# Reading a Nanobody Interface: Substitutions Against a Stress Responsive A/B Barrel Domain Protein

The surface covered by the binder is a patch of helices and loops on a bacterial Stress responsive A/B Barrel Domain protein. Acidic side chains stand there beside small and greasy ones, so a binder must satisfy negative charge and also fit closely against nonpolar ground. The binder is a nanobody, a single antibody domain that makes contact mainly through three loops, CDR1, CDR2 and CDR3.

Every structure and every binding outcome below was computed; none was measured in a laboratory.

Target sequence: MVNHIVLLKVRANVRPEVVEGLFGELEALRDKIPGITSFTGGPYSGPEGINKGFTHGFIMRFSDAGARDVYMDHPEHEVVKVRLREVLEAGPESLVAFDFEG

Starting binder sequence: EVQLVESGGGLVQAGGSLRLSCAASGFTFSLYVMTWYRQAPGKEREWVAAISKRGSTAYADSVKGRFTISRDNSKNTVYLQMNSLKPEDTAVYYCNVQILTRARRVEDYWGQGTQVTVSS

Backbone model:
Amino acid sequence: MVNHIVLLKVRANVRPEVVEGLFGELEALRDKIPGITSFTGGPYSGPEGINKGFTHGFIMRFSDAGARDVYMDHPEHEVVKVRLREVLEAGPESLVAFDFEG
Amino acid sequence: EVQLVESGGGLVQAGGSLRLSCAASGFTFSLYVMTWYRQAPGKEREWVAAISKRGSTAYADSVKGRFTISRDNSKNTVYLQMNSLKPEDTAVYYCNVQILTRARRVEDYWGQGTQVTVSS
Repeated sequence: MVNHIVLLKVRANVRPEVVEGLFGELEALRDKIPGITSFTGGPYSGPEGINKGFTHGFIMRFSDAGARDVYMDHPEHEVVKVRLREVLEAGPESLVAFDFEG
Repeated sequence: EVQLVESGGGLVQAGGSLRLSCAASGFTFSLYVMTWYRQAPGKEREWVAAISKRGSTAYADSVKGRFTISRDNSKNTVYLQMNSLKPEDTAVYYCNVQILTRARRVEDYWGQGTQVTVSS
């Protein structure tokens, strides 16, 4: 199993339903790209406020590293990724990806 | 125009091997994930194996350890080496590519399929 964790800094002027729609498109990739075993994601809801400016996150799980790599190159993922990047704060600090096996 | 042509199917006894080929044309082959699917009579089409543009591979659980997907970008060809074949592997095998168009739509392209029949 590979866990692909992504944290996002979504711009403050983006309406919540826009992000909900994009996460729905990410979840729908389970039906379009082989090897995705689960998806979960949502807005930050922690009580401590130590999110470092990240407003949203998701976890996508894959059967193995090969499946994750196929996903990374997949056109269906690319379509959603472009739209996701359009709602983020400018610059490279708006997205963190963290992958681990387990 | 995008074309995918499978070949290499046939009749083989259980425990045998076959190598399928899919010749591709009409697109820049090296930029895309290539995928094999199969469909047995009366069943839905199911995913078998995929290979990323950089050569990373993924397999359905039912074929792991027996099937190997590979690609040769110089020949615009994707392969499926099928070993230790079982009667349950009997199906039409299809090559597939999904291509992102300039309108940012994903288009599916399929070959005609090649029949694999595994006798007991």

Residues are numbered sequentially along each chain as shown. In the starting model, CDR2 lay over the target's Val70 and Asp73: Ala50 and Ser52 touched Val70, while Lys53 and Arg54 engaged Asp73. Nearby, Ser56 hydrogen-bonded to the target's Asp69, and Ala58 rested on its Ala67. Val33 of CDR1 also met Asp73. From CDR3, Gln98 reached the target's His74, Leu100 its Glu78, Arg104 its Val82, and Val106 its Pro75 and Glu76. Framework residues Trp47 and Lys64 met the target's Pro34 and Asp64.

Each trial below changed two binder residues in the working design, meaning the best design so far.

## 1. Serine 52 to tyrosine, lysine 53 to asparagine

With both CDR2 substitutions, the binder was predicted to bind much more weakly, and the starting design remained the working design. Ser52 had touched the target's Val70 and Asp73; Lys53 had contacted Asp73 and hydrogen-bonded to it through its backbone. The model gave no reliable placement for the variant, so its new contacts cannot be read. One plausible reason is bulk: tyrosine is far larger than serine, in a spot already close to the target.

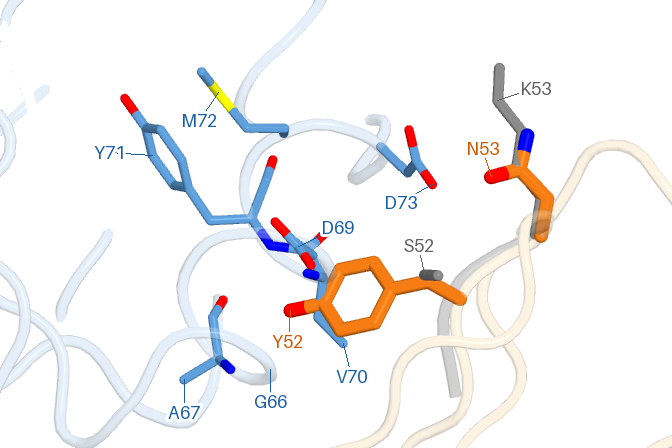
Close-up of serine 52 to tyrosine and lysine 53 to asparagine, with the variant laid onto the earlier pose; old side chains are gray, new ones orange, and target residues, including Val70 and Asp73, blue. Only one of the repeated predictions is pictured each time, with dashes for its possible hydrogen bonds; a bond that most other predictions lack is treated as absent in the text.

## 2. Threonine 57 to valine, leucine 100 to alanine

This pair was predicted to diminish binding, so neither substitution was kept. Residue 57, in CDR2, made only glancing contact with the target before and after. In CDR3, Leu100 had lain against the target's Glu78, whereas Ala100 merely grazed Pro75 and Val79. The shorter alanine probably gave up useful nonpolar contact, though the trial did not test it apart from valine 57.

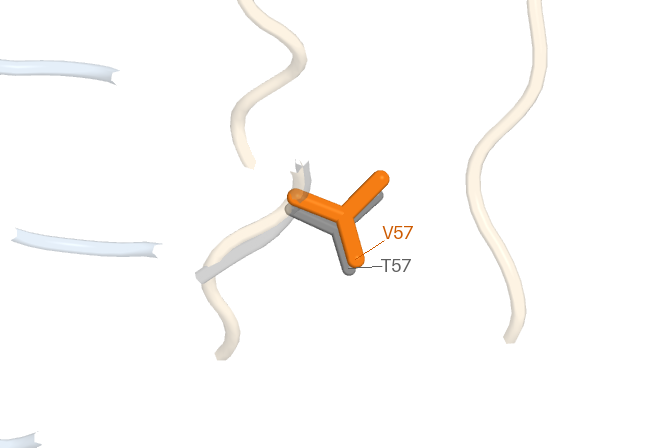
Close-up of threonine 57 to valine, with no target residue near enough to be drawn.

## 3. Valine 33 to arginine, glutamine 98 to asparagine

The variant was predicted to bind much more weakly, and the working design stood. Val33, in CDR1, had met the target's Asp73, while Gln98, in CDR3, had touched His74 and hydrogen-bonded to it. No dependable pose emerged for the new pair. Arginine's positive charge might seem suited to Asp73, but its length may have been too much for a site that held a compact valine.

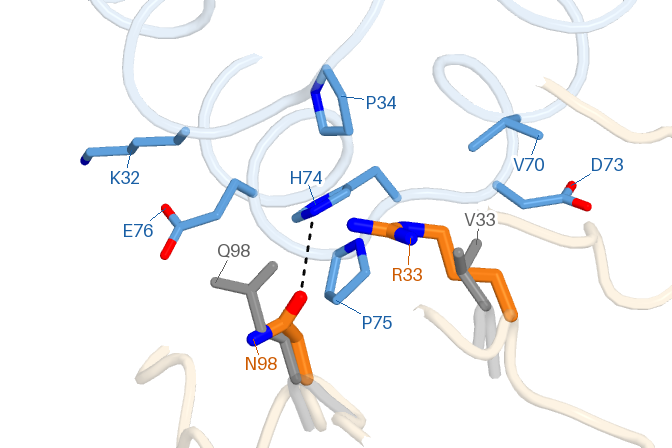
Close-up of valine 33 to arginine and glutamine 98 to asparagine, near the target's Asp73 and His74.

## 4. Tyrosine 32 to isoleucine, serine 52 to alanine

Together these were predicted to boost binding, and both were carried into the working design. Residue 32, in CDR1, had no steady target contact in either form. In CDR2, Ala52 kept serine's contact with the target's Val70 but not the one with Asp73. A small nonpolar side chain plausibly suits Val70, yet the gain cannot be assigned to either substitution alone.

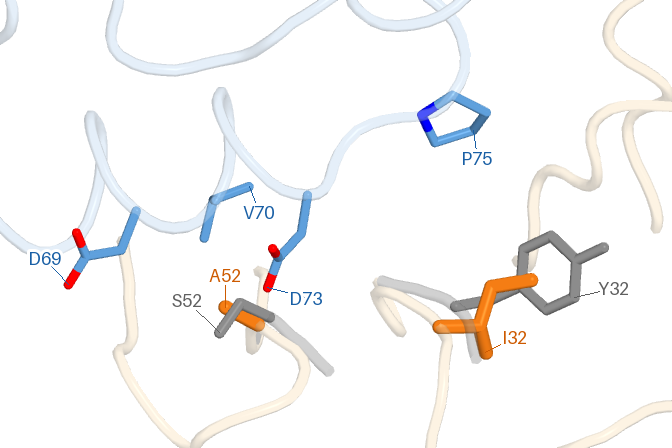
Close-up of serine 52 to alanine and tyrosine 32 to isoleucine, with the target's Val70 and Asp73 among the residues drawn.

## 5. Arginine 54 to threonine, leucine 100 to tyrosine

Binding was predicted to be much weaker, and the pair was dropped. Arg54, in CDR2, only brushed the target's Asp73 in this working design, and Thr54 did the same. Leu100 had contacted the target's Glu78 and Val79; Tyr100 kept both and added Pro75. The contacts therefore do not explain the large loss: the larger aromatic ring touched more of the target, yet the prediction was poorer.

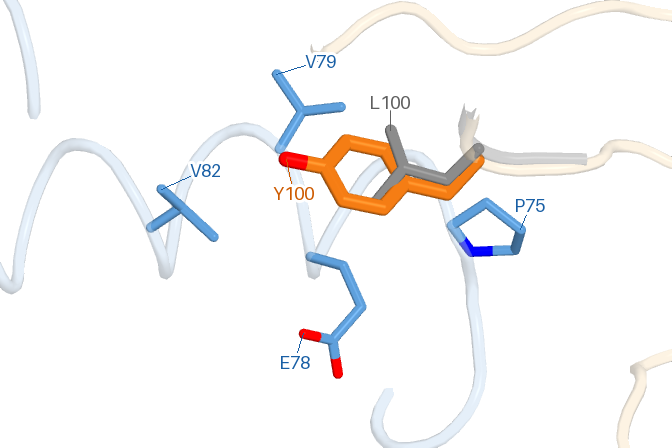
Close-up of leucine 100 to tyrosine, beside the target's Pro75, Glu78, Val79 and Val82.

## 6. Alanine 50 to valine, arginine 54 to serine

This CDR2 pair was predicted to bind more weakly, leaving the working design unchanged. Val50 kept alanine's contact with the target's Val70 and added Pro34. Ser54 gained hydrogen bonds to Asp73 through both its side chain and its backbone. Elsewhere, however, the backbone bond from Lys53 to Asp73 and the bond from Ser56 to Asp69 disappeared, and Val33 moved off Asp73 onto His74 and Pro75. The bulkier valine may have shifted the loop, so that local gains cost established contacts.

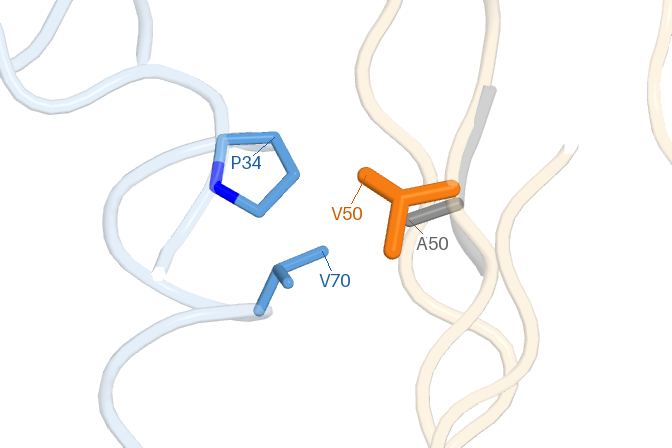
Close-up of alanine 50 to valine, beside the target's Pro34 and Val70.

## 7. Isoleucine 51 to valine, alanine 58 to glutamate

A much weaker binder was predicted, and neither substitution was retained. Residue 51 had only skimmed the target's Val70, and as valine it lost even that. At the far end of CDR2, Glu58 still touched the target's Ala67 and gained a hydrogen bond to Ser63, but its negative charge came close to that of Asp64. Repulsion between these like charges is a likely contributor.

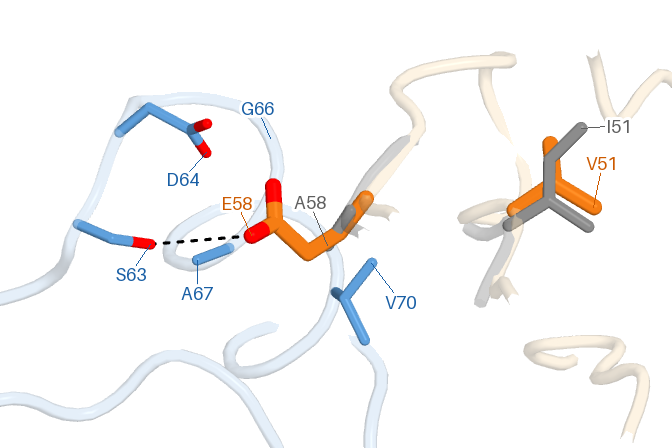
Close-up of alanine 58 to glutamate and isoleucine 51 to valine, with the target's Ser63, Asp64 and Ala67 among the residues drawn.

## 8. Alanine 58 to threonine, aspartate 108 to glutamate

The variant was predicted to bind more tightly, and both substitutions entered the working design. Ala58 had touched only the target's Ala67. Thr58 kept that contact, added Gly66, and hydrogen-bonded to Asp64. Residue 108, in CDR3, had no steady target contact in either form. Threonine is uncharged, modest in size and able to hydrogen-bond, which plausibly suits this acidic edge, although the two substitutions were not separated.

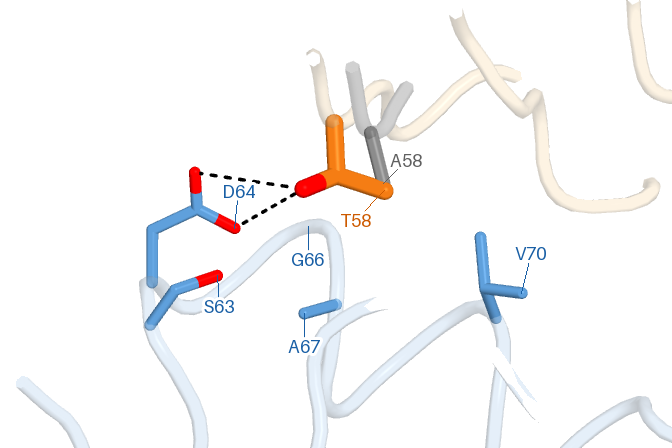
Close-up of alanine 58 to threonine, with the target's Asp64, Gly66 and Ala67 among the residues drawn.

## 9. Isoleucine 32 to tryptophan, alanine 52 to serine

Predicted binding was essentially unchanged, so the working design kept Ile32 and Ala52. Trp32 gained contact with the target's Pro75, which isoleucine had not steadily touched. Ser52 held on to Val70 but lost Asp69. Arg54 formed a salt bridge with Asp73, while Arg104 left Val82. Gains and losses may have offset one another, but the pair cannot show what each substitution contributed.

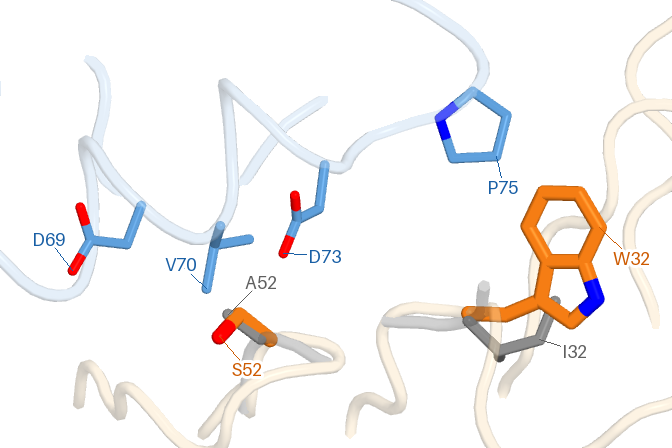
Close-up of alanine 52 to serine and isoleucine 32 to tryptophan, beside the target's Asp69, Val70, Asp73 and Pro75.

## 10. Alanine 50 to threonine, threonine 58 to serine

These two CDR2 substitutions were predicted to bind much more weakly and were not adopted. Thr50 still touched the target's Val70. Ser58, by contrast, lost the hydrogen bond to Asp64 and the contacts with Gly66 and Ala67, meeting Val70 instead. Serine lacks threonine's methyl group, which may have mattered, but the larger side chain at position 50 could equally have disturbed the loop.

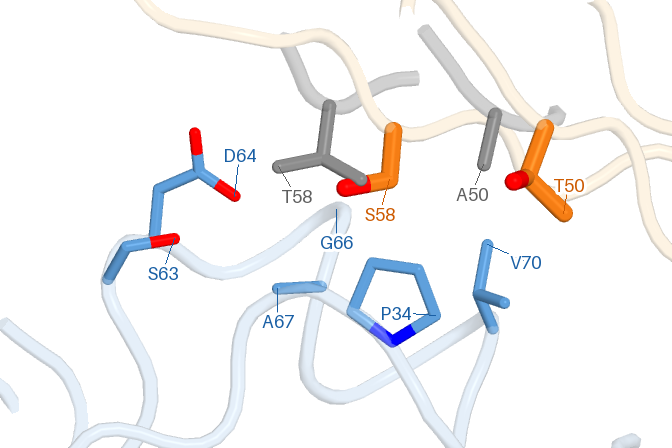
Close-up of threonine 58 to serine and alanine 50 to threonine, with the target's Asp64, Ala67 and Val70 among the residues drawn.

## 11. Alanine 50 to asparagine, lysine 53 to alanine

The prediction was again much weaker binding, and the working design stayed as it was. Asn50 retained contact with the target's Val70. Ala53 only grazed Asp73, losing lysine's firmer contact and its backbone hydrogen bond. Removing a positive side chain beside an acidic residue is a reasonable explanation, though asparagine 50 may also have contributed.

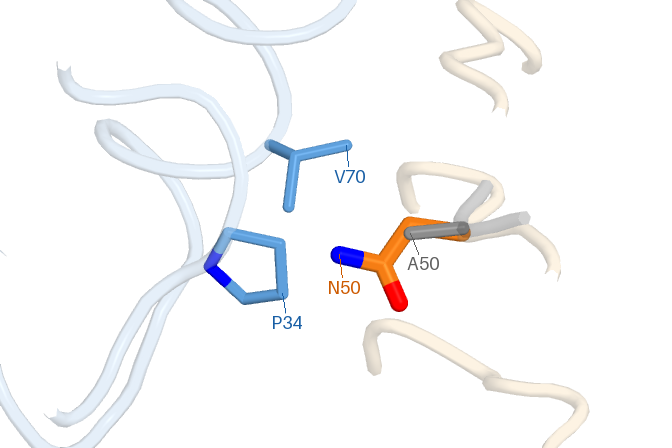
Close-up of alanine 50 to asparagine, beside the target's Pro34 and Val70.

## 12. Serine 56 to tyrosine, threonine 58 to lysine

This pair was predicted to diminish binding greatly, and it was set aside. Ser56 had touched and hydrogen-bonded to the target's Asp69; Thr58 had bonded to Asp64 and lain against Gly66 and Ala67. The variant's pose was too uncertain to interpret. Lysine's charge is opposite to that of Asp64, so charge alone does not account for the result; the greater bulk of both new side chains may.

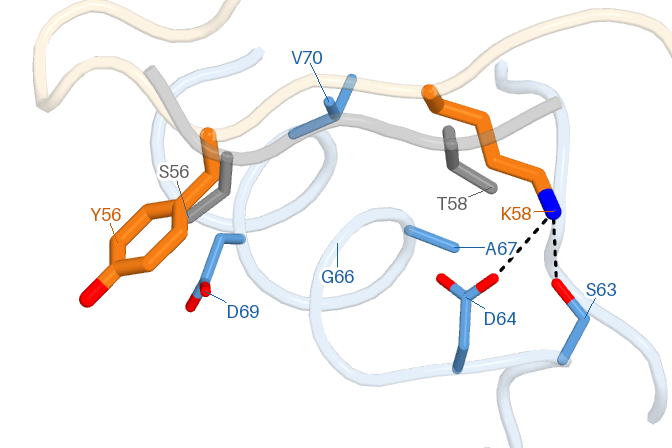
Close-up of threonine 58 to lysine and serine 56 to tyrosine, with the target's Asp64, Ala67 and Asp69 among the residues drawn.

## 13. Arginine 104 to isoleucine, valine 106 to histidine

Much weaker binding was predicted for this CDR3 pair, and it went no further. Arg104 had lain against the target's Val82, but Ile104 made only light contact with Val79, Val82 and Arg83. His106 gained a hydrogen bond to Glu76 while losing valine's contact with Pro75. Gln98 also lost its bond to His74. The loss of nonpolar contact at Pro75 may have outweighed the new polar one, but the arginine change is an equally open explanation.

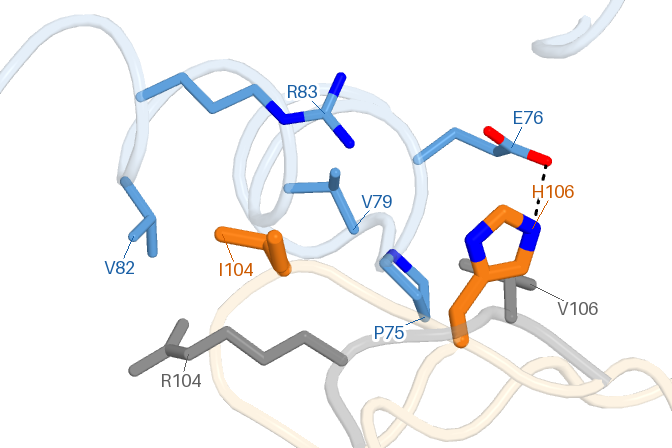
Close-up of valine 106 to histidine and arginine 104 to isoleucine, with the target's Pro75, Glu76 and Val82 among the residues drawn.

## 14. Alanine 52 to methionine, lysine 53 to histidine

The binder was predicted to bind much more weakly, so Ala52 and Lys53 remained. Ala52 had touched the target's Asp69 and Val70, and Lys53 had engaged Asp73. With no trustworthy pose, the new contacts are unknown. Methionine is nonpolar like alanine but much longer, so size is a likelier problem there than polarity.

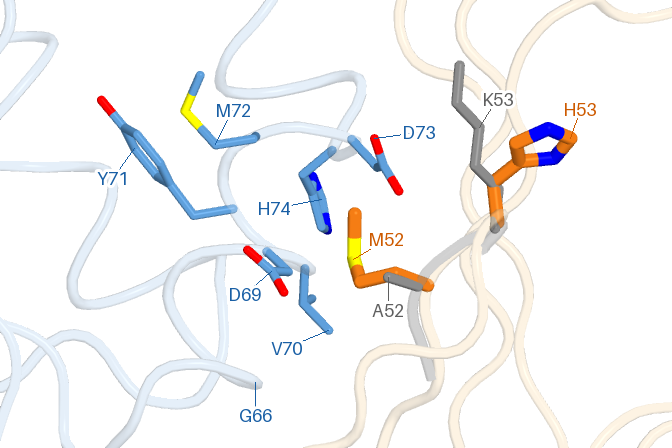
Close-up of alanine 52 to methionine and lysine 53 to histidine, with the variant laid onto the earlier pose near the target's Asp69, Val70 and Asp73.

## 15. Valine 33 to asparagine, lysine 53 to asparagine

Predicted binding was weaker, and neither asparagine was kept. Asn33 hydrogen-bonded to the backbone of the target's Val70, replacing valine's contacts with Val70 and Asp73. Asn53 only skimmed Asp73, without lysine's backbone bond. Arg104 also lost Val82. The new bond apparently did not make up for the lost contacts, of which lysine's positive charge beside Asp73 may be the most important.

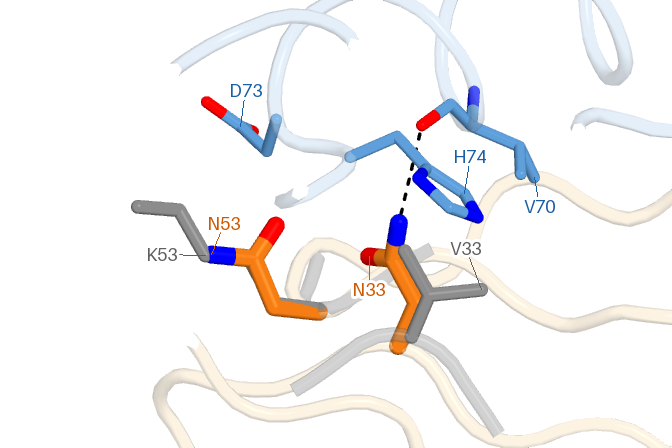
Close-up of valine 33 to asparagine and lysine 53 to asparagine, beside the target's Val70, Asp73 and His74.

## 16. Isoleucine 32 to tryptophan, methionine 34 to leucine

This CDR1 pair was predicted to boost binding, and both substitutions joined the working design. Trp32 lay against the target's Pro75, where isoleucine had made no steady contact. Residue 34 did not steadily touch the target in either form. Arg104 lost its contact with Val82. A broad aromatic side chain commonly suits proline, but leucine 34 may have helped too.

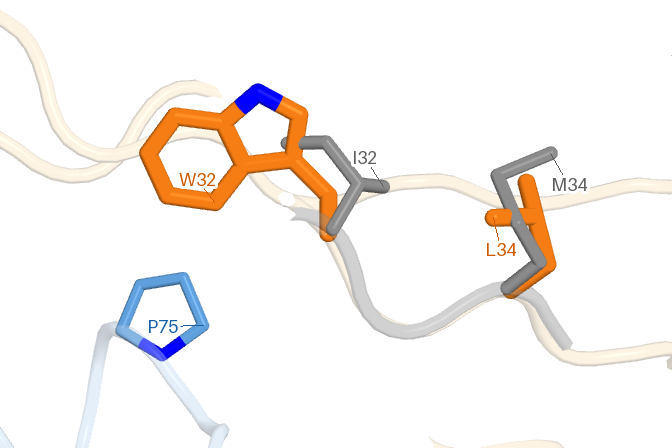
Close-up of isoleucine 32 to tryptophan and methionine 34 to leucine, near the target's Pro75.

## The resulting design

The best design overall was the one from trial 16. Relative to the start it carried tryptophan 32, leucine 34, alanine 52, threonine 58 and glutamate 108, and it was predicted to bind much more tightly.

Final binder sequence: EVQLVESGGGLVQAGGSLRLSCAASGFTFSLWVLTWYRQAPGKEREWVAAIAKRGSTTYADSVKGRFTISRDNSKNTVYLQMNSLKPEDTAVYYCNVQILTRARRVEEYWGQGTQVTVSS

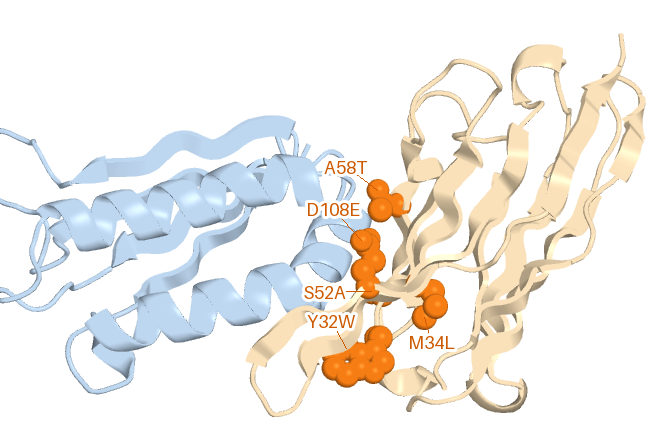
The whole final complex, with the target pale blue, the binder pale orange, and side chains that differ from the start shown as orange spheres.

## What this target wants from a binder

The predictions favor a compact center in CDR2. At position 50, alanine sits against the target's Val70 and Pro34; valine, threonine and asparagine, all larger, each appeared in a weaker variant. At position 52, small residues are favored: alanine was carried forward, serine was tolerated in one pairing, and tyrosine and methionine accompanied large losses.

Around that center, polar and charged partners matter. Lysine 53 is favored beside the target's Asp73, since every variant that replaced it was predicted to be weaker, always alongside another change. Serine 56 suits Asp69, though its only replacement was tested together with lysine 58. At position 58, threonine can bond to Asp64 while touching Gly66 and Ala67; glutamate, serine and lysine all came with large losses.

At the CDR1 and CDR3 edges, the predictions favor valine at 33, tryptophan at 32 against Pro75, and leucine at 100, where both a smaller and a larger residue fared worse in their pairs. Glutamine 98, arginine 104 and valine 106 are also worth keeping; in the final model they meet His74, Glu78, and Pro75 with Glu76, respectively.

What to avoid, then, is bulk at the center of CDR2, negative charge near Asp64, and the loss of lysine beside Asp73. New contacts alone are a poor guide: several variants gained them and were still predicted to bind more weakly. Because substitutions came in pairs, these remain working hypotheses, best tested one residue at a time.